The target is a DUF1653 domain-containing protein from Megasphaera.

Target sequence: MSQVKLHQMEGRFAFLDFDGYYQPMKALIQQMSDEGFVDEDWADAVPFLPSFAALTAFVLGRDLPRPGETWRHFKNYMYRILDLADDAETGETYVVYKTLYGEYRDFIRPLDMFLSEVDHDKYPDVRQKWRFEKTAGLCSWNPAISSQYLKK

Starting minibinder sequence: MKIRIHRENGGYTLNYEREDEQVLLEVNPEGQAAVYRSTREGVDAEPLSAISLKSEEDAVAFFKEIIA

Predicted structure:
């Protein structure tokens, strides 16, 4: 049976739909909206999330990092996103990234830590809200992200 | 002046670091380029659509001018 978890935040919730089990529910909601039973804005806002990584991003109000993107750490250093990968034992999602400085090394970090806020008690002079922020740069390599992380 | 070049996925980056600043030029395999200047105040990122970088030599020369 597909996992069903409703995660309520400020009156919002989402369906975790790893294998499409809840696509009939999505279709029913759309039909109810088309027939005027529920508000179209509400129906469009009900997310069907394909992964725990998508849920993590949803809870934080952030987009998932995508391969090829250039991101900035709050200490001024720049990084290339290489991929997302799951720990085979725990299922935890990690961001795989490379430094764009020094020795150009590859690292991993849990997605929730990668997307987390700066500890402003420890770093009170830092203005950046998030430990890593996507740059506004337009030059990316655009490799395909694994479809397992994307909403279908 | 120490400029480092790193080649990746058919493109490359030029990097220069000084006290609390990183200047980065990236060029993707399709020849699209952007310059990033990252400081304590934040990051400025500018695409180079108005400048055609036809070779690594052109890119290095341009980069030397912007970090001078």
């Amino acid at each position: 049976m597909s996992q069903v978890k409703l995660h309520q935040m400020e009156g919002r919730f989402a369906f975790l739909d790893f294998d499409g089990y809840y696509q009939p529910m999505k279709a029913l909601i759309q039909q109810m909206s088309d027939e005027g039973f529920v508000d179209e804005d509400w129906a469009d806002a009900v997310p069907f999330l394909p992964s725990f990584a998508a849920l993590t991003a949803f809870v934080l109000g952030r987009d998932l990092p995508r391969p090829g993107e250039t991101w900035r750490h709050f200490k001024n250093y720049m990084y290339r996103i290489l991929d997302l990968a799951d720990d085979a034992e725990t299922g935890e999602t990690y961001v795989v990234y490379k430094t764009l400085y020094g020795e150009y090394r590859d690292f991993i970090r849990p997605l929730d830590m990668f997307l987390s806020e700066v500890d402003h008690d420890k770093y009170p002079d830092v203005r950046q809200k998030w430990r890593f922020e996507k740059t506004a740069g337009l030059c990316s390599w655009n490799p395909a992200i694994s479809s397992q992380y994307l909403k279908k | 002046m120490k400029i480092r070049i790193h080649r990746e996925n058919g493109g490359y980056t030029l990097n220069y670091e000084r006290e609390d600043e990183q200047v980065l030029l990236e060029v993707n395999p399709e020849g699209q380029a952007a310059v990033y200047r990252s400081t304590r105040e934040g990051v400025d990122a500018e695409p180079l659509s108005a400048i055609s970088l036809k070779s690594e030599e052109d890119a290095v020369a341009f980069f030397k001018e912007i970090i001078a």

All structures and binding effects described here are computed predictions, not measurements.

## Candidate 1

Problem: Do E26→R and A34→S make the binder stickier to the target in the prediction?

Solution: No, it is predicted to be far less sticky, and the parent (the best design so far) stays. In the binder's third strand, E26 hydrogen-bonds to target T70 and forms a salt bridge with target R80, while A34, in the fourth, only grazes target C139. The candidate has no reliable bound structure. An arginine facing R80 probably turns attraction into repulsion, though neither edit is tested alone.

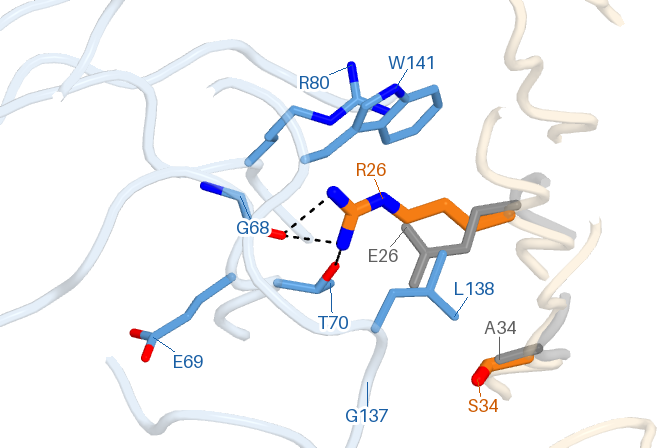
E26→R and A34→S near target T70, R80 and W141, with old side chains gray, new ones orange and target residues blue. Here and below, any dashes link polar atoms that lie close in one sampled model; the text goes by what most predictions agree on, which may be fewer bonds.

## Candidate 2

Problem: If E8→N and G11→M were the only differences from the parent, would predicted binding remain the same?

Solution: No, it would decrease sharply, so both are dropped. First-strand E8 pairs with target R80 and lies against target W141, which second-strand G11 hardly reaches. The variant's placement is uncertain. Neutral asparagine cannot keep the salt bridge, and methionine adds bulk; either could be responsible.

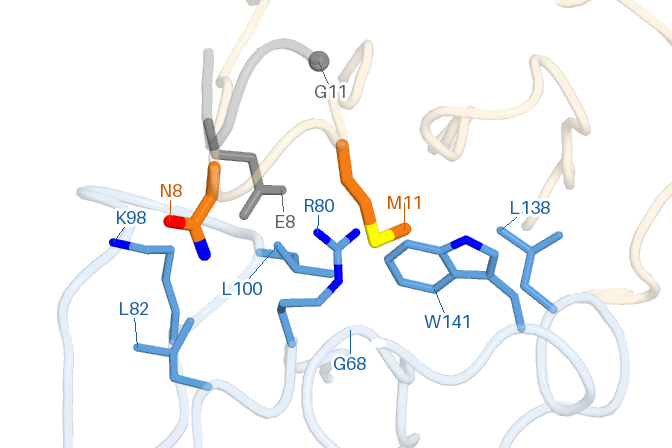
E8→N and G11→M near target R80 and W141.

## Candidate 3

Problem: Is predicted binding preserved in the E17→Y variant?

Solution: No, it is reduced, and E17 stays. This second-strand glutamate only brushes the target's Y77, Y101 and G102. Tyrosine might seem to suit such aromatic neighbours, but no dependable complex emerges, and the old contacts are too faint to explain the loss.

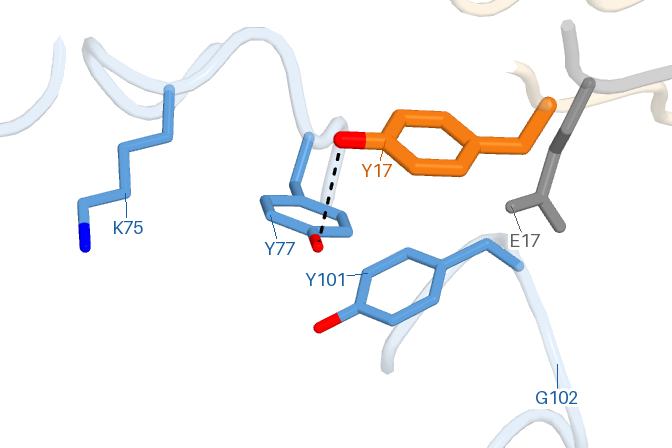
E17→Y near target K75, Y77, Y101 and G102.

## Candidate 4

Problem: Weaker or stronger in the prediction: the binder with E17→Q?

Solution: Weaker, and the parent is unchanged. Glutamine keeps nearly the shape of glutamate, yet it too leaves the binding arrangement unresolved. Both replacements remove a negative charge, which suggests that charge matters more here than the light contact with the target does.

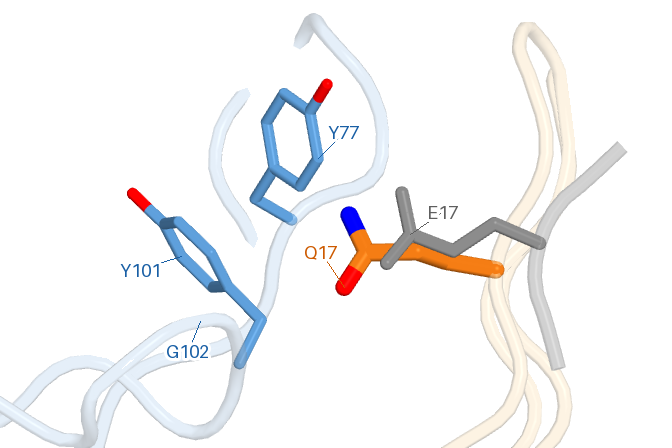
E17→Q near target Y77, Y101 and G102.

## Candidate 5

Problem: How would you characterise the impact of H6→Y and N28→S on the modelled bound state?

Solution: It is strongly destabilised, and neither edit is kept. First-strand H6 rests on target Y104. Third-strand N28 sits against the target's C139 and W141 and hydrogen-bonds to its S140 backbone. The variant cannot be placed with confidence. Tyrosine may crowd its site, or serine may fall short of the target loop.

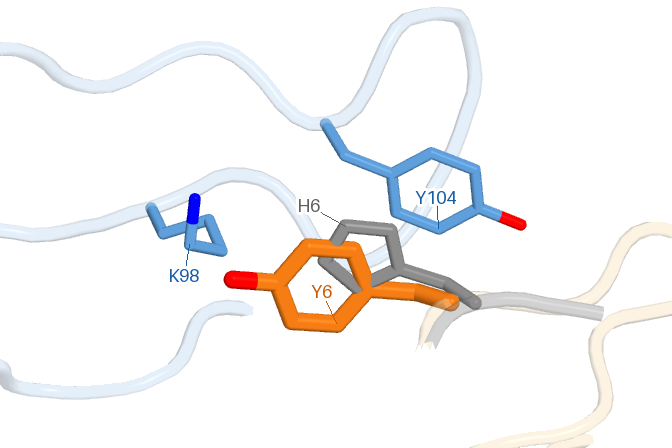
H6→Y near target K98 and Y104, with the variant laid onto the parent's pose.

## Candidate 6

Problem: Does A45→E make the binder stickier in the prediction?

Solution: Yes, it is predicted to be stickier, and becomes the parent. In the fifth strand, alanine scarcely reaches target A136. Glutamate lies against target T135 and A136 and hydrogen-bonds to the A136 backbone, so its length and polar tip probably suit this loop. Elsewhere, binder E26 gains a hydrogen bond to target W141, while binder R40 loses its backbone bond to target N76.

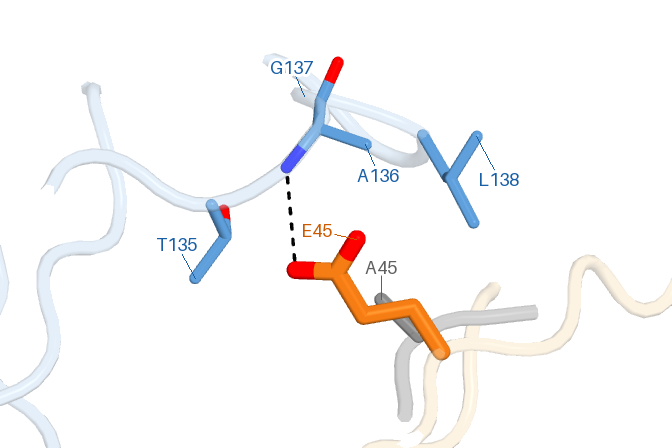
A45→E beside the target loop from T135 to L138.

## Candidate 7

Problem: If E17→F were the only difference from the parent, would predicted binding remain the same?

Solution: No, it would decrease, so the edit is discarded. In this parent, E17 hydrogen-bonds to the backbone of target G102. Phenylalanine offers neither a polar group nor a charge, and yields no trustworthy complex. The result again fits a preference for the acid.

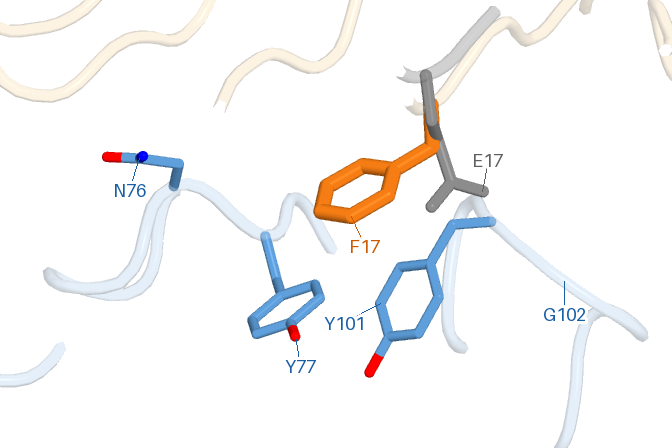
E17→F near target Y77, Y101 and G102.

## Candidate 8

Problem: Is predicted binding preserved with S38→W and V43→D?

Solution: No, it is greatly reduced, and the parent stands. Fourth-strand S38 hydrogen-bonds to target R72 and the target's N76 backbone, while fifth-strand V43 leans on R72. No clear binding position remains. Tryptophan is probably too large for the serine's site, but aspartate also removes a nonpolar contact, so the cause is unsettled.

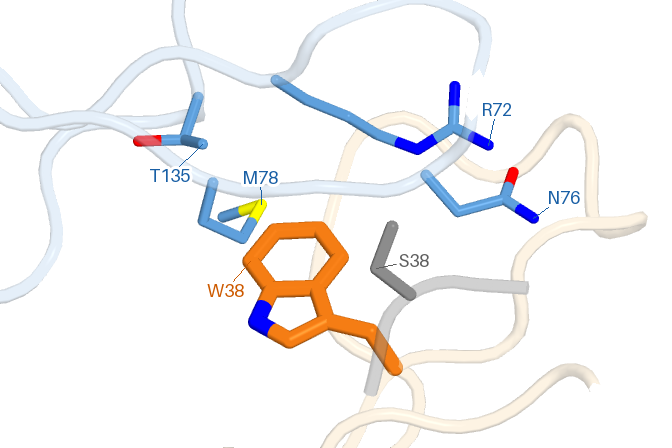
S38→W near target R72, N76 and M78, with the variant laid onto the parent's pose.

## Candidate 9

Problem: Weaker or stronger in the prediction: the binder with R40→P and V43→L?

Solution: Stronger, and both edits are carried forward. Binder position 40, in a loop, only skims target N76 before and after. Leucine at 43 keeps valine's contact with target R72 and extends to target M78, although binder N9 comes away from target W141. Extra nonpolar contact may help, as may proline stiffening the loop; their effects are not separated.

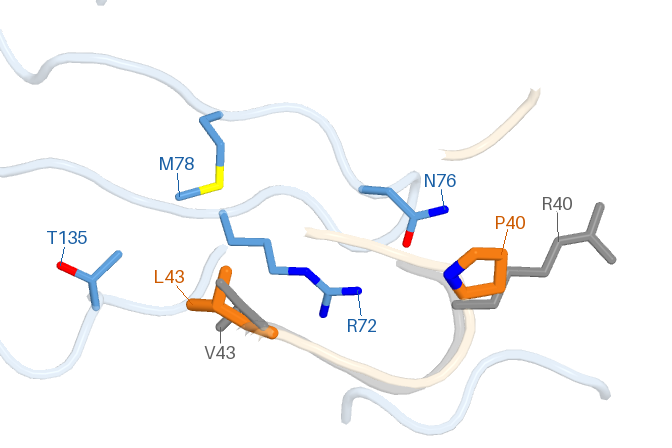
R40→P and V43→L near target R72, N76 and M78.

## Candidate 10

Problem: How would you characterise the impact of Q22→D and L43→M on the modelled bound state?

Solution: It is heavily destabilised, so the parent is retained. Third-strand Q22 hydrogen-bonds to the backbones of target M78 and L100, and L43 nestles against target R72 and M78. The variant finds no convincing fit. Aspartate is shorter than glutamine and lacks its hydrogen-bond donor, a plausible cause, though the more flexible methionine may contribute.

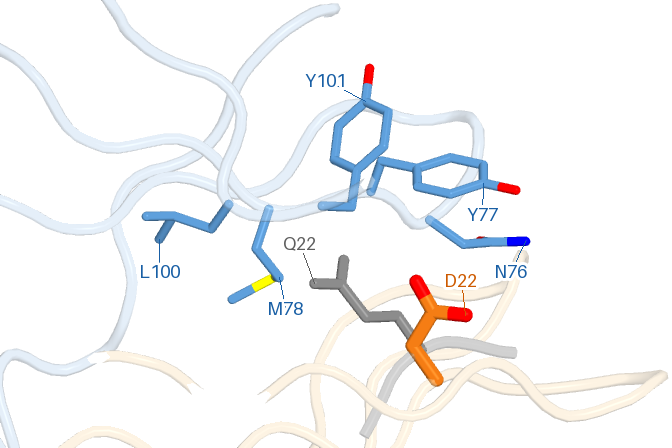
Q22→D near target M78 and L100, with the variant laid onto the parent's pose.

## Candidate 11

Problem: Does E46→Y make the binder stickier in the prediction?

Solution: No, it is predicted to be about equally sticky, and is not adopted. Fifth-strand E46 only grazes target L138, and tyrosine makes no lasting contact. Binder E26 and N28 trade contact with target C139 for L138, and N28 loses its bond to target S140. Position 46 itself appears peripheral.

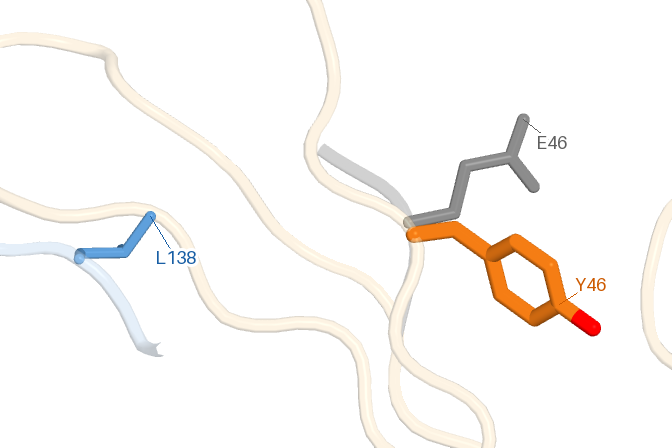
E46→Y near target L138.

## Candidate 12

Problem: If R4→M and E45→N were the only differences from the parent, would predicted binding remain the same?

Solution: No, it would decrease, and both are set aside. First-strand R4 hydrogen-bonds to the target's G102 backbone and lies on its Y104; methionine retains only a faint touch on Y104. The shorter asparagine at 45 gives up glutamate's hold on target T135, A136 and L138. Each edit removes a hydrogen bond, so either may account for the decline.

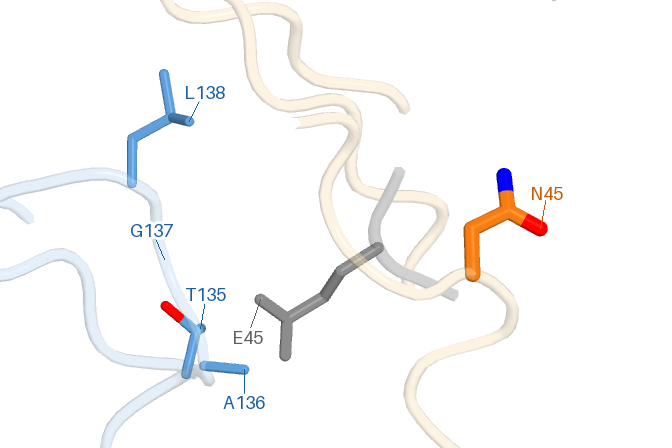
E45→N beside target T135, A136 and L138.

## Candidate 13

Problem: Is predicted binding preserved with N15→S and Y16→H?

Solution: It is preserved and improved, making this the new parent. In the second strand, N15 rests against target Y101, whereas serine hydrogen-bonds to the backbone of target L100. Neither residue at 16 steadily contacts the target. Binder R18 also gains a backbone bond to target Y77, and binder R4 shifts its hydrogen bond from target G102 to Y104. The small hydroxyl side chain plausibly fits well, but an indirect effect of histidine remains possible.

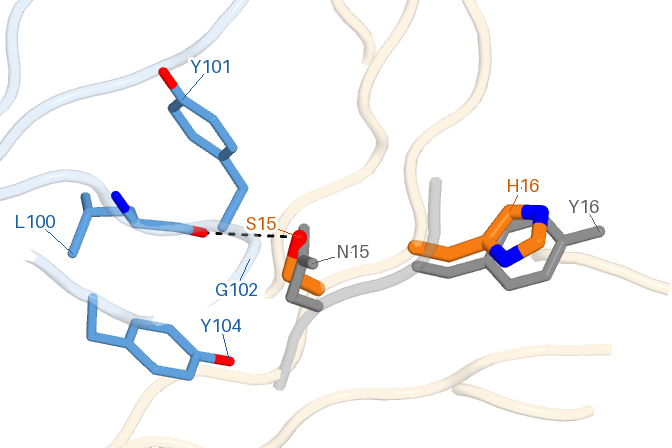
N15→S and Y16→H near target L100 and Y101.

## Candidate 14

Problem: Weaker or stronger in the prediction: the binder with Y36→Q?

Solution: Much weaker, so Y36 stays. This fourth-strand tyrosine lies against target M78 and T135. Glutamine still touches M78 and even hydrogen-bonds to T135, but binder D20 loses its backbone bond to target Y77, and binder N28 leaves target W141. A flat ring probably supports this surface in a way that a flexible amide cannot.

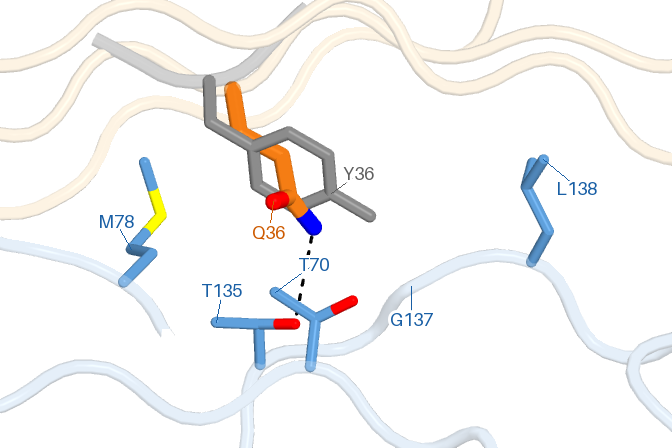
Y36→Q near target M78 and T135.

## Candidate 15

Problem: How would you characterise the impact of E17→Q and K54→T on the modelled bound state?

Solution: It is severely destabilised, and neither edit survives. Q17 rests on target Y101 in place of hydrogen-bonding to target G102. Binder loop position 54 has no steady target contact either way. Binder E8 and N28 both lose contact with target W141. The loss agrees with the earlier E17→Q result, but the contacts do not clearly explain its size.

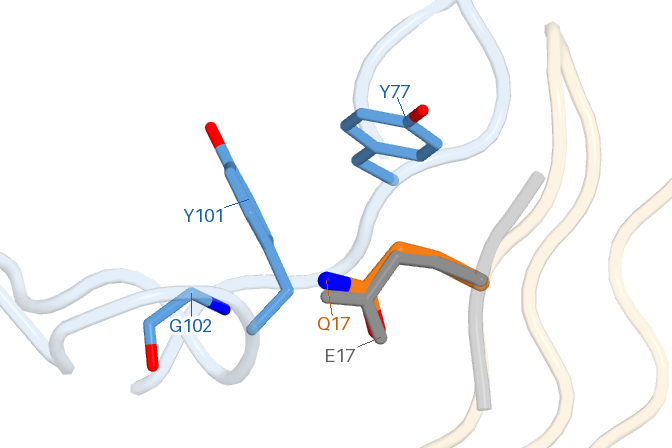
E17→Q near target Y77, Y101 and G102.

## Candidate 16

Problem: Does E21→K make the binder stickier in the prediction?

Solution: No, predicted stickiness is about the same, and the parent stays. Third-strand E21 only skirts target N76 and Y77, and lysine just brushes Y77. Backbone bonding to Y77 passes from binder R18 and D20 to binder E19. The charge reversal is probably tolerated because this side chain is so little engaged.

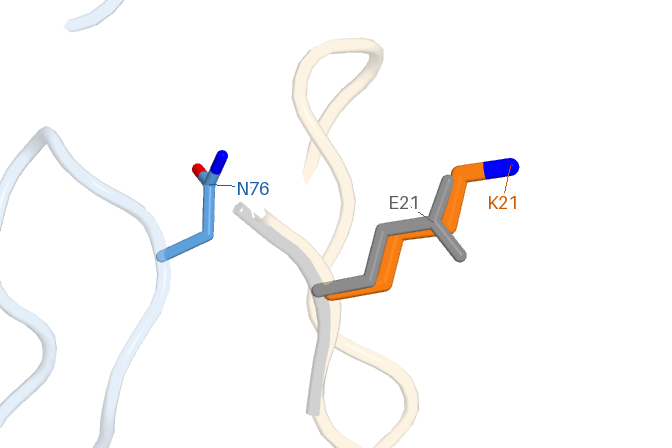
E21→K near target N76.

## Candidate 17

Problem: If E17→Q and L48→N were the only differences from the parent, would predicted binding remain the same?

Solution: No, it would decrease, so both are dropped. Q17 now keeps the hydrogen bond to target G102 and touches target Y101. Binder loop position 48, previously unengaged, bonds to the target's C139 backbone. However, backbone bonds from binder D20 to target Y77 and from binder E41 to target R127 disappear. Keeping the G102 bond is not enough, which again hints that the charge at 17 matters.

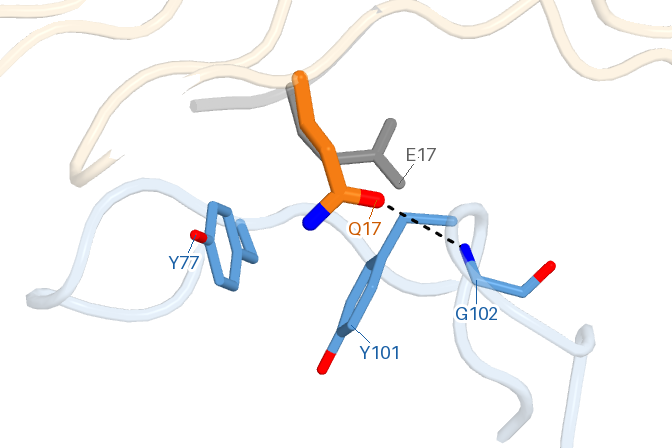
E17→Q beside target Y77, Y101 and G102.

## Candidate 18

Problem: Is predicted binding preserved with P29→Y and Y36→H?

Solution: Yes, and improved, so both edits are kept. Binder loop residue P29 rests on target W141, whereas tyrosine only grazes target N142. Histidine at 36 keeps a ring against target M78 but loses contact with T135. Nearby, binder E26 regains contact with target C139, and binder Q32 hydrogen-bonds to the target's S140 backbone. These adjustments may outweigh the lost contacts, but neither edit can be credited alone.

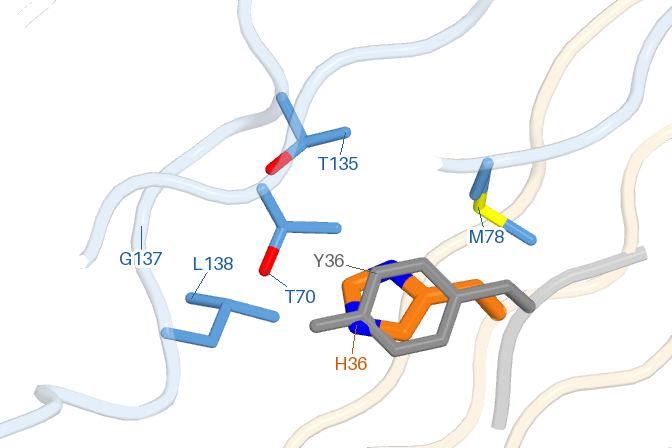
Y36→H near target T70, M78 and T135.

## The final design

Candidate 18 is the best overall, carrying N15→S, Y16→H, P29→Y, Y36→H, R40→P, V43→L and A45→E. It is predicted to bind far better than the starting design, with a confidently modelled interface.

Final sequence: MKIRIHRENGGYTLSHEREDEQVLLEVNYEGQAAVHRSTPEGLDEEPLSAISLKSEEDAVAFFKEIIA

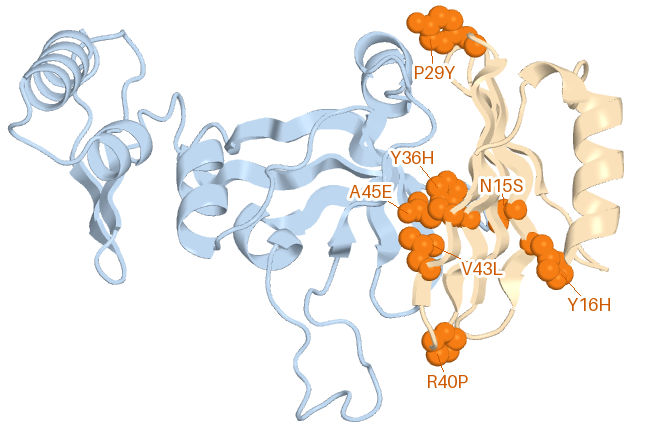
The final complex, with the target pale blue, the binder pale orange and side chains that differ from the start as orange spheres.

## What this target wants

The predictions favor acids at binder positions 8 and 26, facing target R80 and touching W141. Around target M78, they favor a ring at 36 and a nonpolar leucine at 24, with another leucine at 43 against target R72. Binder R4 and H6 cover target Y104.

Polar side chains of suitable length reach the target's backbone: S15 to L100, Q22 to M78 and L100, N28 to S140, S38 to N76, and E45 to A136. Apart from E45 and the ring at 36, these preferences rest on paired edits or modelled contacts alone.

The predictions also favor keeping E17, since every candidate replacing it fares worse. They argue against glutamine at 36 and, more tentatively, against removing the acids at 8 and 26, adding bulk at 38, or shortening 22, 28 or 45. The edits tried at 21 and 46 make little predicted difference.